# Fitting a nanobody to a DUF2218 protein, edit by edit

A surface that mixes charged and greasy side chains poses an awkward chemical problem. A binder has to cover the nonpolar parts without stranding a charge away from water or a partner. Here that surface is a set of helices and loops on a DUF2218 domain-containing protein from an unclassified Sphingobium, and the binder is a nanobody.

Target sequence (possibly one domain of the protein): MAESHVTIATTNSRRYQSQLCKHWGHKLNVEEHETHAIVKLPQALLTMHADDDALNVHLRADEAEGLEAMKHVVTSHLDRFAFREAPFDYLWNDA

Starting nanobody: QVQLVETGGGLVQAGGSLRLSCVASGGTSSILVMGWFRQAPGKERDFVAGIATATGNAYYQDSVKGRFTISRDNAKNTVYLQMNSLKPEDTAVYYCKALSLRPGSDIQPEIVWGRGTLVTVSS

The two are predicted to dock like this:
Amino acid sequence: MAESHVTIATTNSRRYQSQLCKHWGHKLNVEEHETHAIVKLPQALLTMHADDDALNVHLRADEAEGLEAMKHVVTSHLDRFAFREAPFDYLWNDA
Amino acid sequence: QVQLVETGGGLVQAGGSLRLSCVASGGTSSILVMGWFRQAPGKERDFVAGIATATGNAYYQDSVKGRFTISRDNAKNTVYLQMNSLKPEDTAVYYCKALSLRPGSDIQPEIVWGRGTLVTVSS
Repeated sequence: MAESHVTIATTNSRRYQSQLCKHWGHKLNVEEHETHAIVKLPQALLTMHADDDALNVHLRADEAEGLEAMKHVVTSHLDRFAFREAPFDYLWNDA
Repeated sequence: QVQLVETGGGLVQAGGSLRLSCVASGGTSSILVMGWFRQAPGKERDFVAGIATATGNAYYQDSVKGRFTISRDNAKNTVYLQMNSLKPEDTAVYYCKALSLRPGSDIQPEIVWGRGTLVTVSS
């Protein structure tokens, strides 16, 4: 079991969360709840929580390989959707 | 399709050092993680070390921590495994592995293996 989280400072957090959920909604299992969204990625479980000033991102994987791979997938998509603010400084905090 | 080629295997005495190289070609911008596995005769292929291509974050099997170092040169699409303080139990065929996105996909990974390179550590 491997986990990591990152907090991305942005006032567009809800927009980016919605864009990620919409983008993946036709391919993957996406659950949108009142306070968070859950996406079942191929090798990790993604949880997002959007605050007014931050997007909080959490990944949980069975193995470090899948965790590191899915970090790349998440950040590459977010950089694309957040073109005008990118690049973010992704300071992942591994547990 | 990503292809992986290992070099640097050979015969070395216990306590010695060896450096393995794995060169990736074909669609290398889609590679998410690269790493090394090894297989001793009659055993399953075991994880040795891995490195994330975007962050450079490296991780190791416990038995090699402090002795082996994985590193990468993104400009050359090459991953290295520096093996120091080698022991006879490190004798195995060492395989490079990449986890790469499938062509035309931005989410679905696939596994790519190299052909392997033999490392023999004699006492």

Nothing here has been made or measured: all structures and binding effects are predictions. Numbering runs sequentially along each chain, without an antibody scheme. Every edit is in the nanobody, and each mutant is compared with the reference, the best design so far.

## 1. Positions 59 and 109

Problem: What happens with Y59->V in CDR2 plus P109->H in CDR3?

Solution: The modelled interaction gets weaker. Y59 lies against the target's A64 and E68, and P109 against its P42 and Q43. The mutant has no reliable placement, and either the lost aromatic ring or the more polar histidine could be responsible.

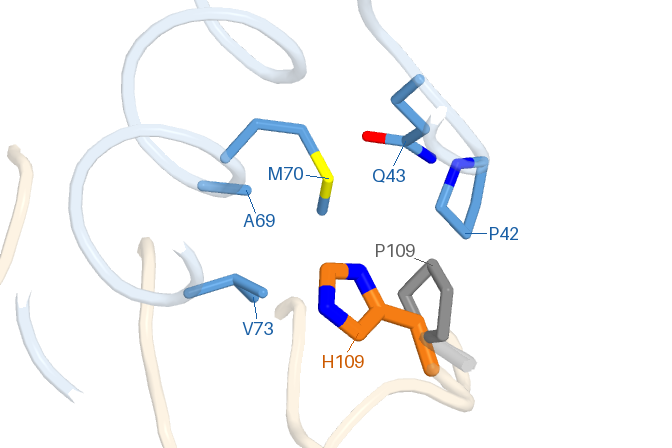
P109->H overlaid on the reference pose near target P42, Q43 and M70, with the old side chain gray, the new one orange and target residues blue. Here and below, any dashes link polar atoms that lie close in one sampled model; only those that persist from model to model count as bonds in the text.

## 2. Position 32

Problem: How does L32->D in CDR1 fare?

Solution: Predicted affinity decreases sharply. L32 rests on the target's A69 and H72, and with aspartate the docking becomes uncertain. A carboxylate is probably costly to bury against this stretch of helix.

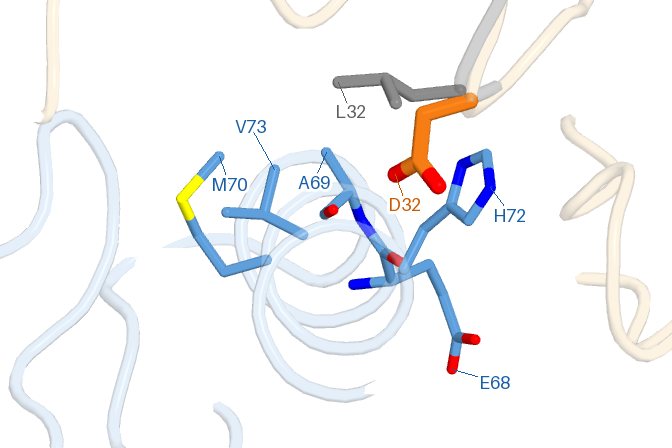
L32->D overlaid on the reference pose near target A69 and H72.

## 3. Positions 99 and 109

Problem: What do L99->W and P109->K do together in CDR3?

Solution: They are expected to hurt badly. L99 touches target E65, while P109 meets target P42 and Q43. No dependable pose emerges, so tryptophan's bulk and lysine's charge both remain suspects.

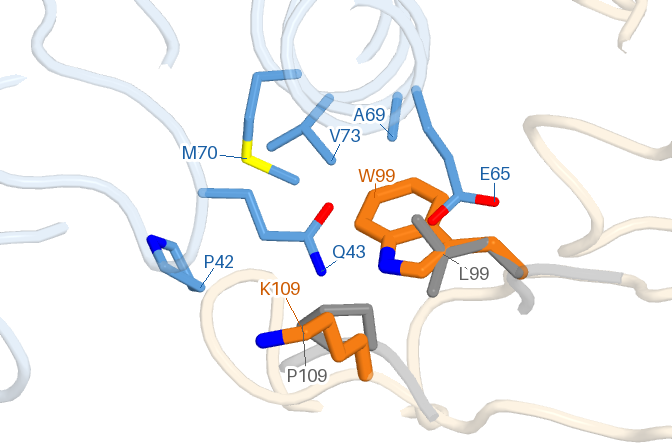
L99->W and P109->K overlaid on the reference pose near target E65, P42 and Q43.

## 4. Position 101

Problem: What follows from L101->S in CDR3?

Solution: The edit is predicted to impair binding severely. L101 has no consistent contact with the target, yet the mutant cannot be placed with confidence. Contacts don't explain this, though leucine may support the loop's shape.

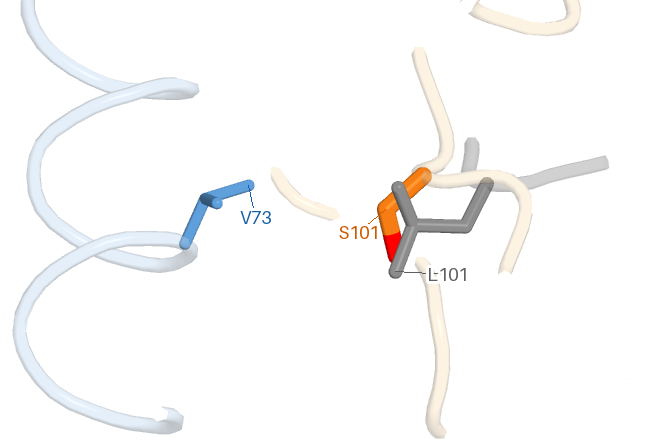
L101->S overlaid on the reference pose near target V73.

## 5. Position 102

Problem: And R102->L, next door in CDR3?

Solution: Predicted affinity increases, and this mutant becomes the reference. Neither arginine nor leucine holds a lasting contact with the target. The benefit may be indirect, perhaps through loop conformation or the removal of a positive charge.

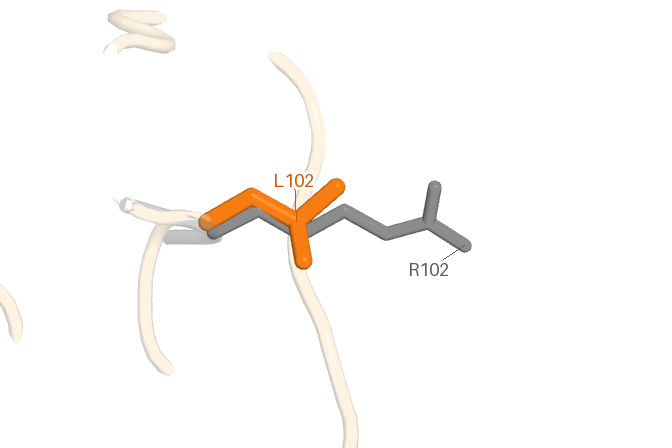
R102->L, with no target residue close enough to draw.

## 6. Position 107

Problem: What is the effect of I107->W in CDR3?

Solution: The modelled interaction gets much weaker. I107 nestles among the target's W24, L28, P42 and V73. Tryptophan is hydrophobic too, but it leaves the pose in doubt, plausibly because its broad ring fits this patch poorly.

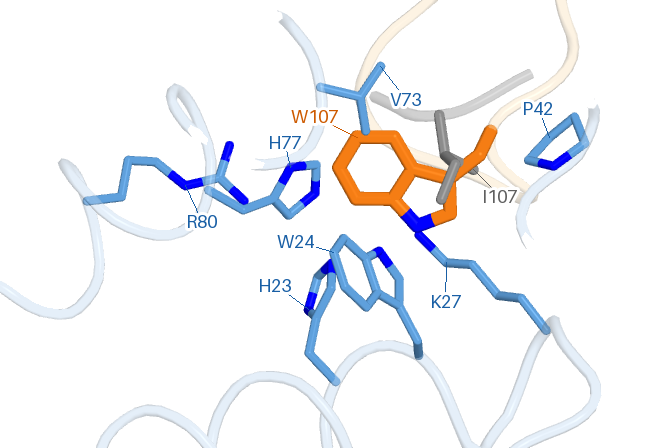
I107->W overlaid on the reference pose near target W24, P42 and V73.

## 7. Position 109

Problem: What does P109->S do on its own?

Solution: A large drop in predicted affinity follows. Proline sits against target P42 and Q43, while the serine mutant finds no convincing arrangement. A small hydroxyl side chain probably offers too little nonpolar surface here.

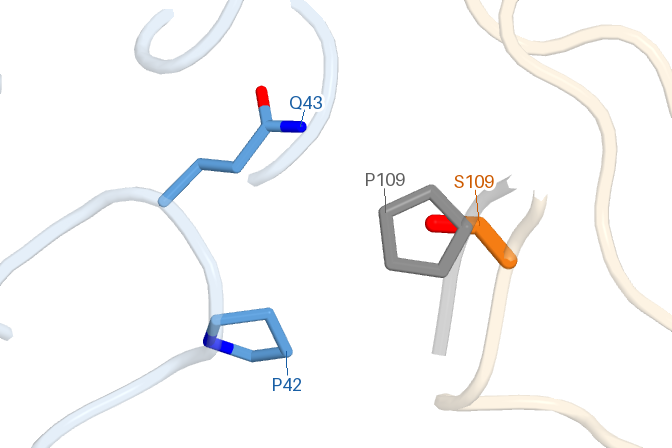
P109->S overlaid on the reference pose near target P42 and Q43.

## 8. Position 107

Problem: How does the isomer swap I107->L compare?

Solution: It is expected to hurt considerably, and the pose becomes unreliable. Leucine matches isoleucine's size but branches one carbon farther from the backbone. The target patch around L28 and P42, or the binder loop itself, seems sensitive to that shape.

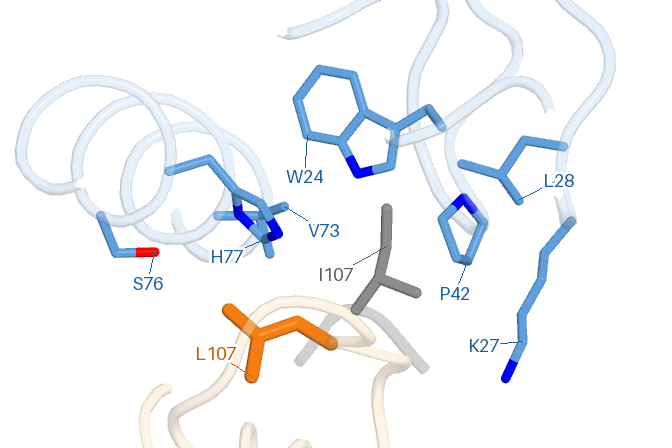
I107->L near target W24, L28, P42 and V73.

## 9. Positions 32 and 106

Problem: What comes of pairing L32->F with D106->Y in CDR3?

Solution: The pair is predicted to impair binding greatly. In this reference, L32 touches target A69, H72 and V73. D106 forms salt bridges with target K27 and R80 and hydrogen bonds with H23 and H77. Tyrosine cannot supply that negative charge, but phenylalanine's bulk may also contribute to the uncertain docking.

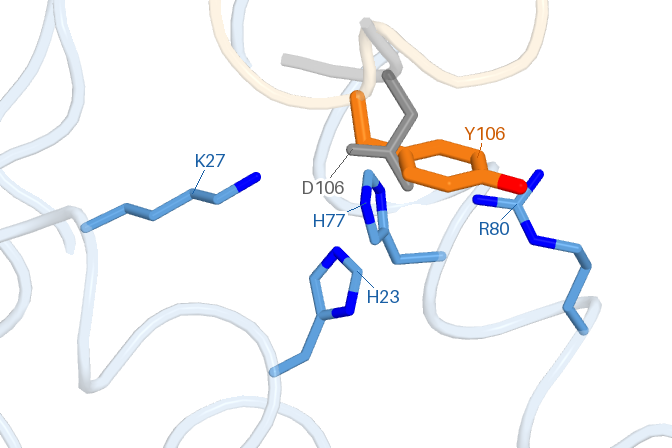
D106->Y near target H23, K27, H77 and R80.

## 10. Positions 57 and 106

Problem: What if D106->Y comes with N57->E in CDR2?

Solution: Predicted affinity decreases steeply, with no trustworthy pose. N57 hydrogen-bonds to target E68, which glutamate would likely repel. The charge that D106 offers target K27 and R80 also disappears, so neither edit can be singled out.

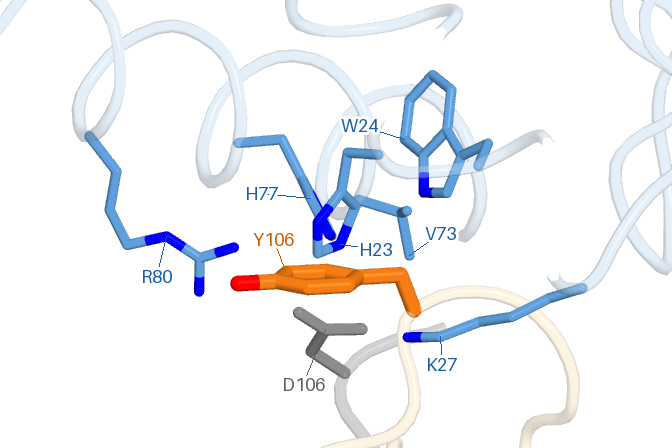
D106->Y overlaid on the reference pose near target H23, K27, H77 and R80.

## 11. Position 109

Problem: Where does P109->L lead?

Solution: The modelled interaction gets much stronger, making this the new reference. Leucine keeps proline's contacts with target P42 and Q43 and also reaches M70, whose flexible, greasy side chain suits an aliphatic partner. That apparently outweighs losses elsewhere: binder L32 leaves target V73, and binder I107 leaves W24 and V73.

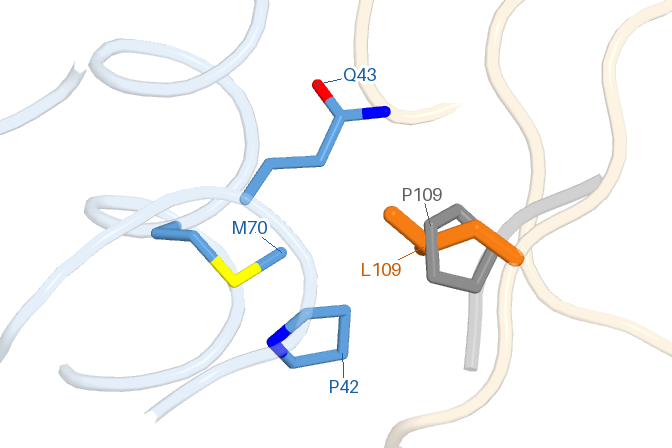
P109->L near target P42, Q43 and M70.

## 12. Position 57

Problem: What happens with N57->T?

Solution: This edit is expected to hurt substantially, and the binder's placement becomes unclear. Threonine can donate a hydrogen bond, but its shorter side chain may not reach target E68 as asparagine's amide does.

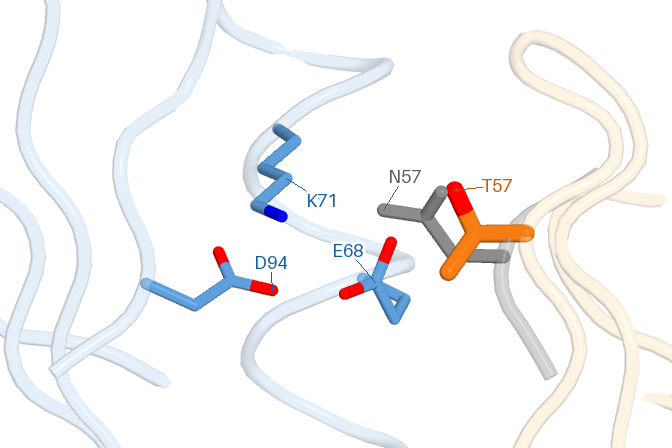
N57->T near target E68, K71 and D94.

## 13. Position 101

Problem: How about L101->F?

Solution: Predicted affinity decreases markedly. Phenylalanine gains a contact with target V73 that leucine lacks, while binder L109 loses target P42. Since serine also fares badly here, leucine's particular shape may help organize CDR3. An added contact need not be a net gain.

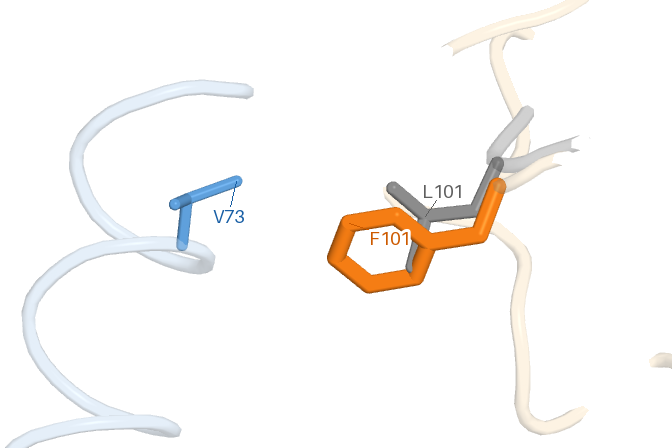
L101->F near target V73.

## 14. Position 32

Problem: What does L32->A change?

Solution: The modelled interaction becomes far weaker. Alanine still touches target A69 and H72, but the interface shifts. Binder V33, A54 and L109 lose target E65, H72 and P42, respectively, while binder D106 gains a backbone hydrogen bond with H77 and I107 regains W24. Leucine's volume may help seat the surrounding loops.

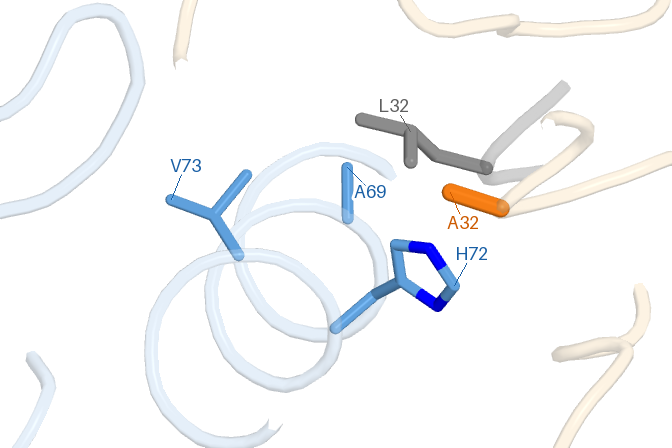
L32->A near target A69, H72 and V73.

## 15. Positions 52 and 97

Problem: How do A52->Y in CDR2 and K97->R in CDR3 combine?

Solution: They are predicted to impair binding heavily. A52 sits against target E68, and K97 forms a salt bridge with target E65. The mutant's pose is unresolved; tyrosine may crowd the helix, or arginine may bring the same charge in an unsuitable geometry.

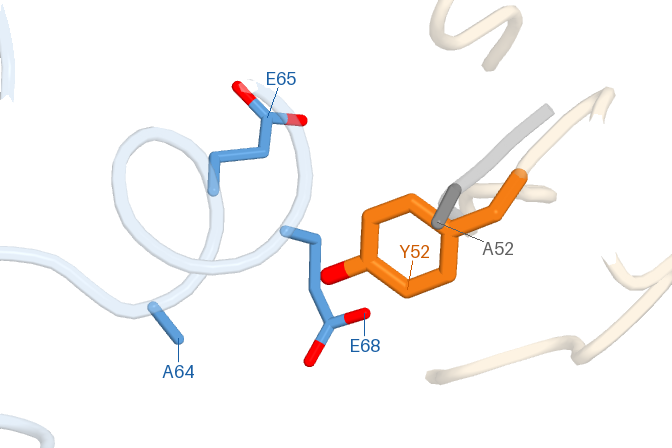
A52->Y near target A64, E65 and E68.

## 16. Positions 57 and 59

Problem: What results from N57->A with Y59->N?

Solution: Predicted affinity falls a long way, and the docking is doubtful. Alanine removes the amide that bonds to target E68, and asparagine removes the ring lying across target A64, E65 and E68. Either loss could loosen CDR2's hold.

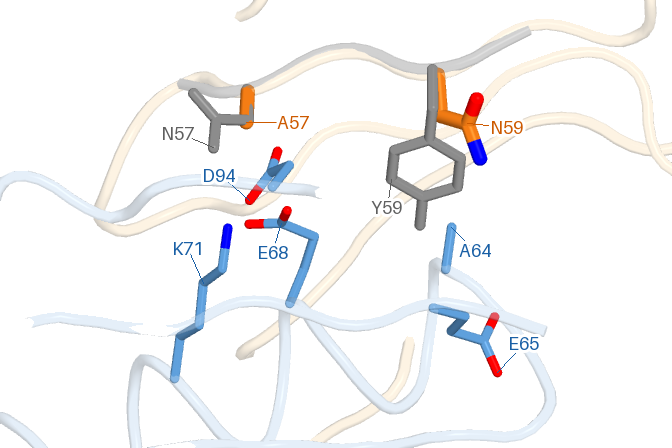
N57->A and Y59->N overlaid on the reference pose near target A64, E65 and E68.

## 17. Positions 55 and 107

Problem: What about T55->D in CDR2 alongside I107->L?

Solution: The combination is expected to hurt a great deal, and no clear pose results. In this reference, T55 hydrogen-bonds to target E68, so aspartate could bring like charges together. But I107, here touching target L28 and P42, responds poorly to leucine alone in mutant 8, leaving aspartate's share unknown.

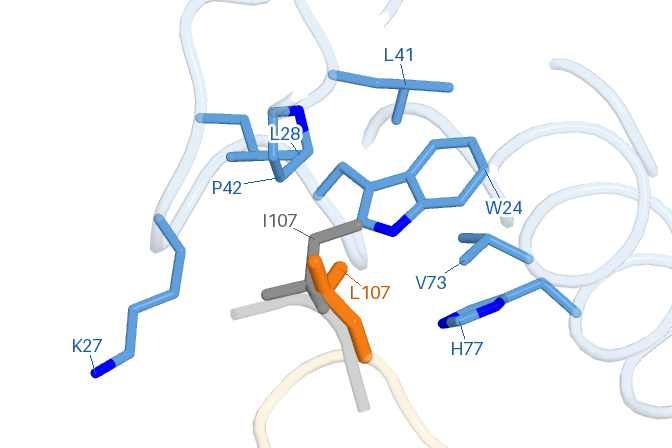
I107->L near target W24, L28, P42 and V73.

## 18. Positions 53 and 109

Problem: What do T53->I in CDR2 and L109->I do together?

Solution: They are predicted to improve binding, and both enter the reference. T53 only grazes target H72, and I53 has no persistent contact. I109 keeps target M70 but gives up P42 and Q43, while binder A54 loses target H72. These contacts don't account for the gain, and neither edit can claim it alone.

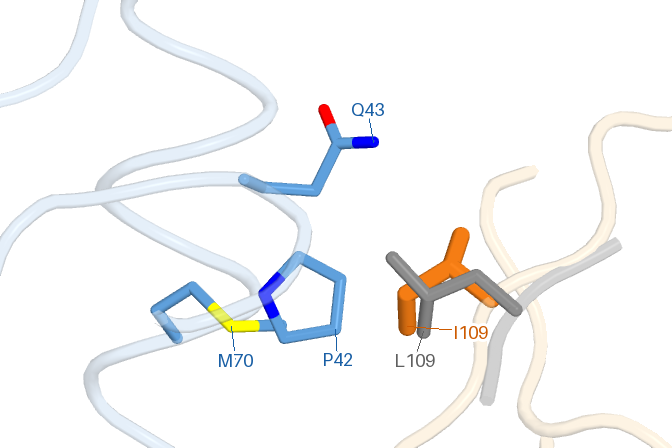
L109->I near target P42, Q43 and M70.

## What this target wants

The best design is mutant 18, which carries T53->I, R102->L and P109->I (by way of leucine). Its interface is confidently modelled, and its predicted affinity is far above the starting nanobody's.

Final nanobody: QVQLVETGGGLVQAGGSLRLSCVASGGTSSILVMGWFRQAPGKERDFVAGIAIATGNAYYQDSVKGRFTISRDNAKNTVYLQMNSLKPEDTAVYYCKALSLLPGSDIQIEIVWGRGTLVTVSS

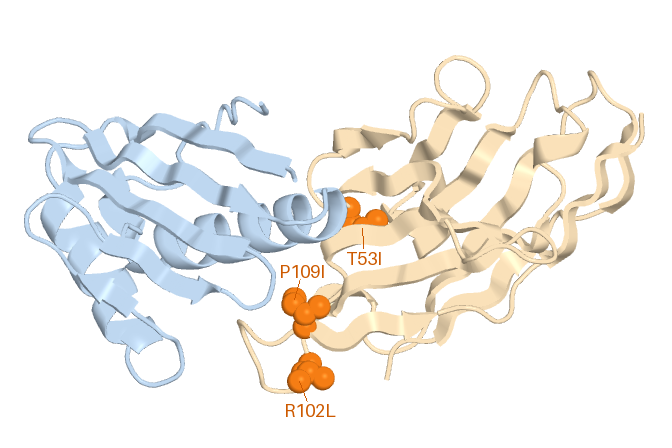
The final complex, with the target pale blue, the binder pale orange and side chains that differ from the start as orange spheres.

The predictions favor aliphatic side chains of the right shape on the nonpolar patches: leucine at binder position 32 against target A69 and H72, isoleucine at 107 against W24, L28 and P42, and leucine or isoleucine at 109 against M70. They also favor leucine at binder positions 101 and 102, despite no steady contact.

Around the target's charges, the favored design keeps complementary partners. Binder N57 hydrogen-bonds to E68, K97 pairs with E65, and D106 faces K27, R80, H23 and H77. Binder V33, A52, Y59 and L99 cover the helix around target E65 and E68. Of these, only N57 is edited alone, so the case for the rest is less direct.

The models argue against aspartate or alanine at binder position 32, threonine at 57, serine or phenylalanine at 101, tryptophan or leucine at 107, and serine at 109. On the weaker evidence of paired edits, they also discourage removing the charge at 106 or placing an acid beside target E68.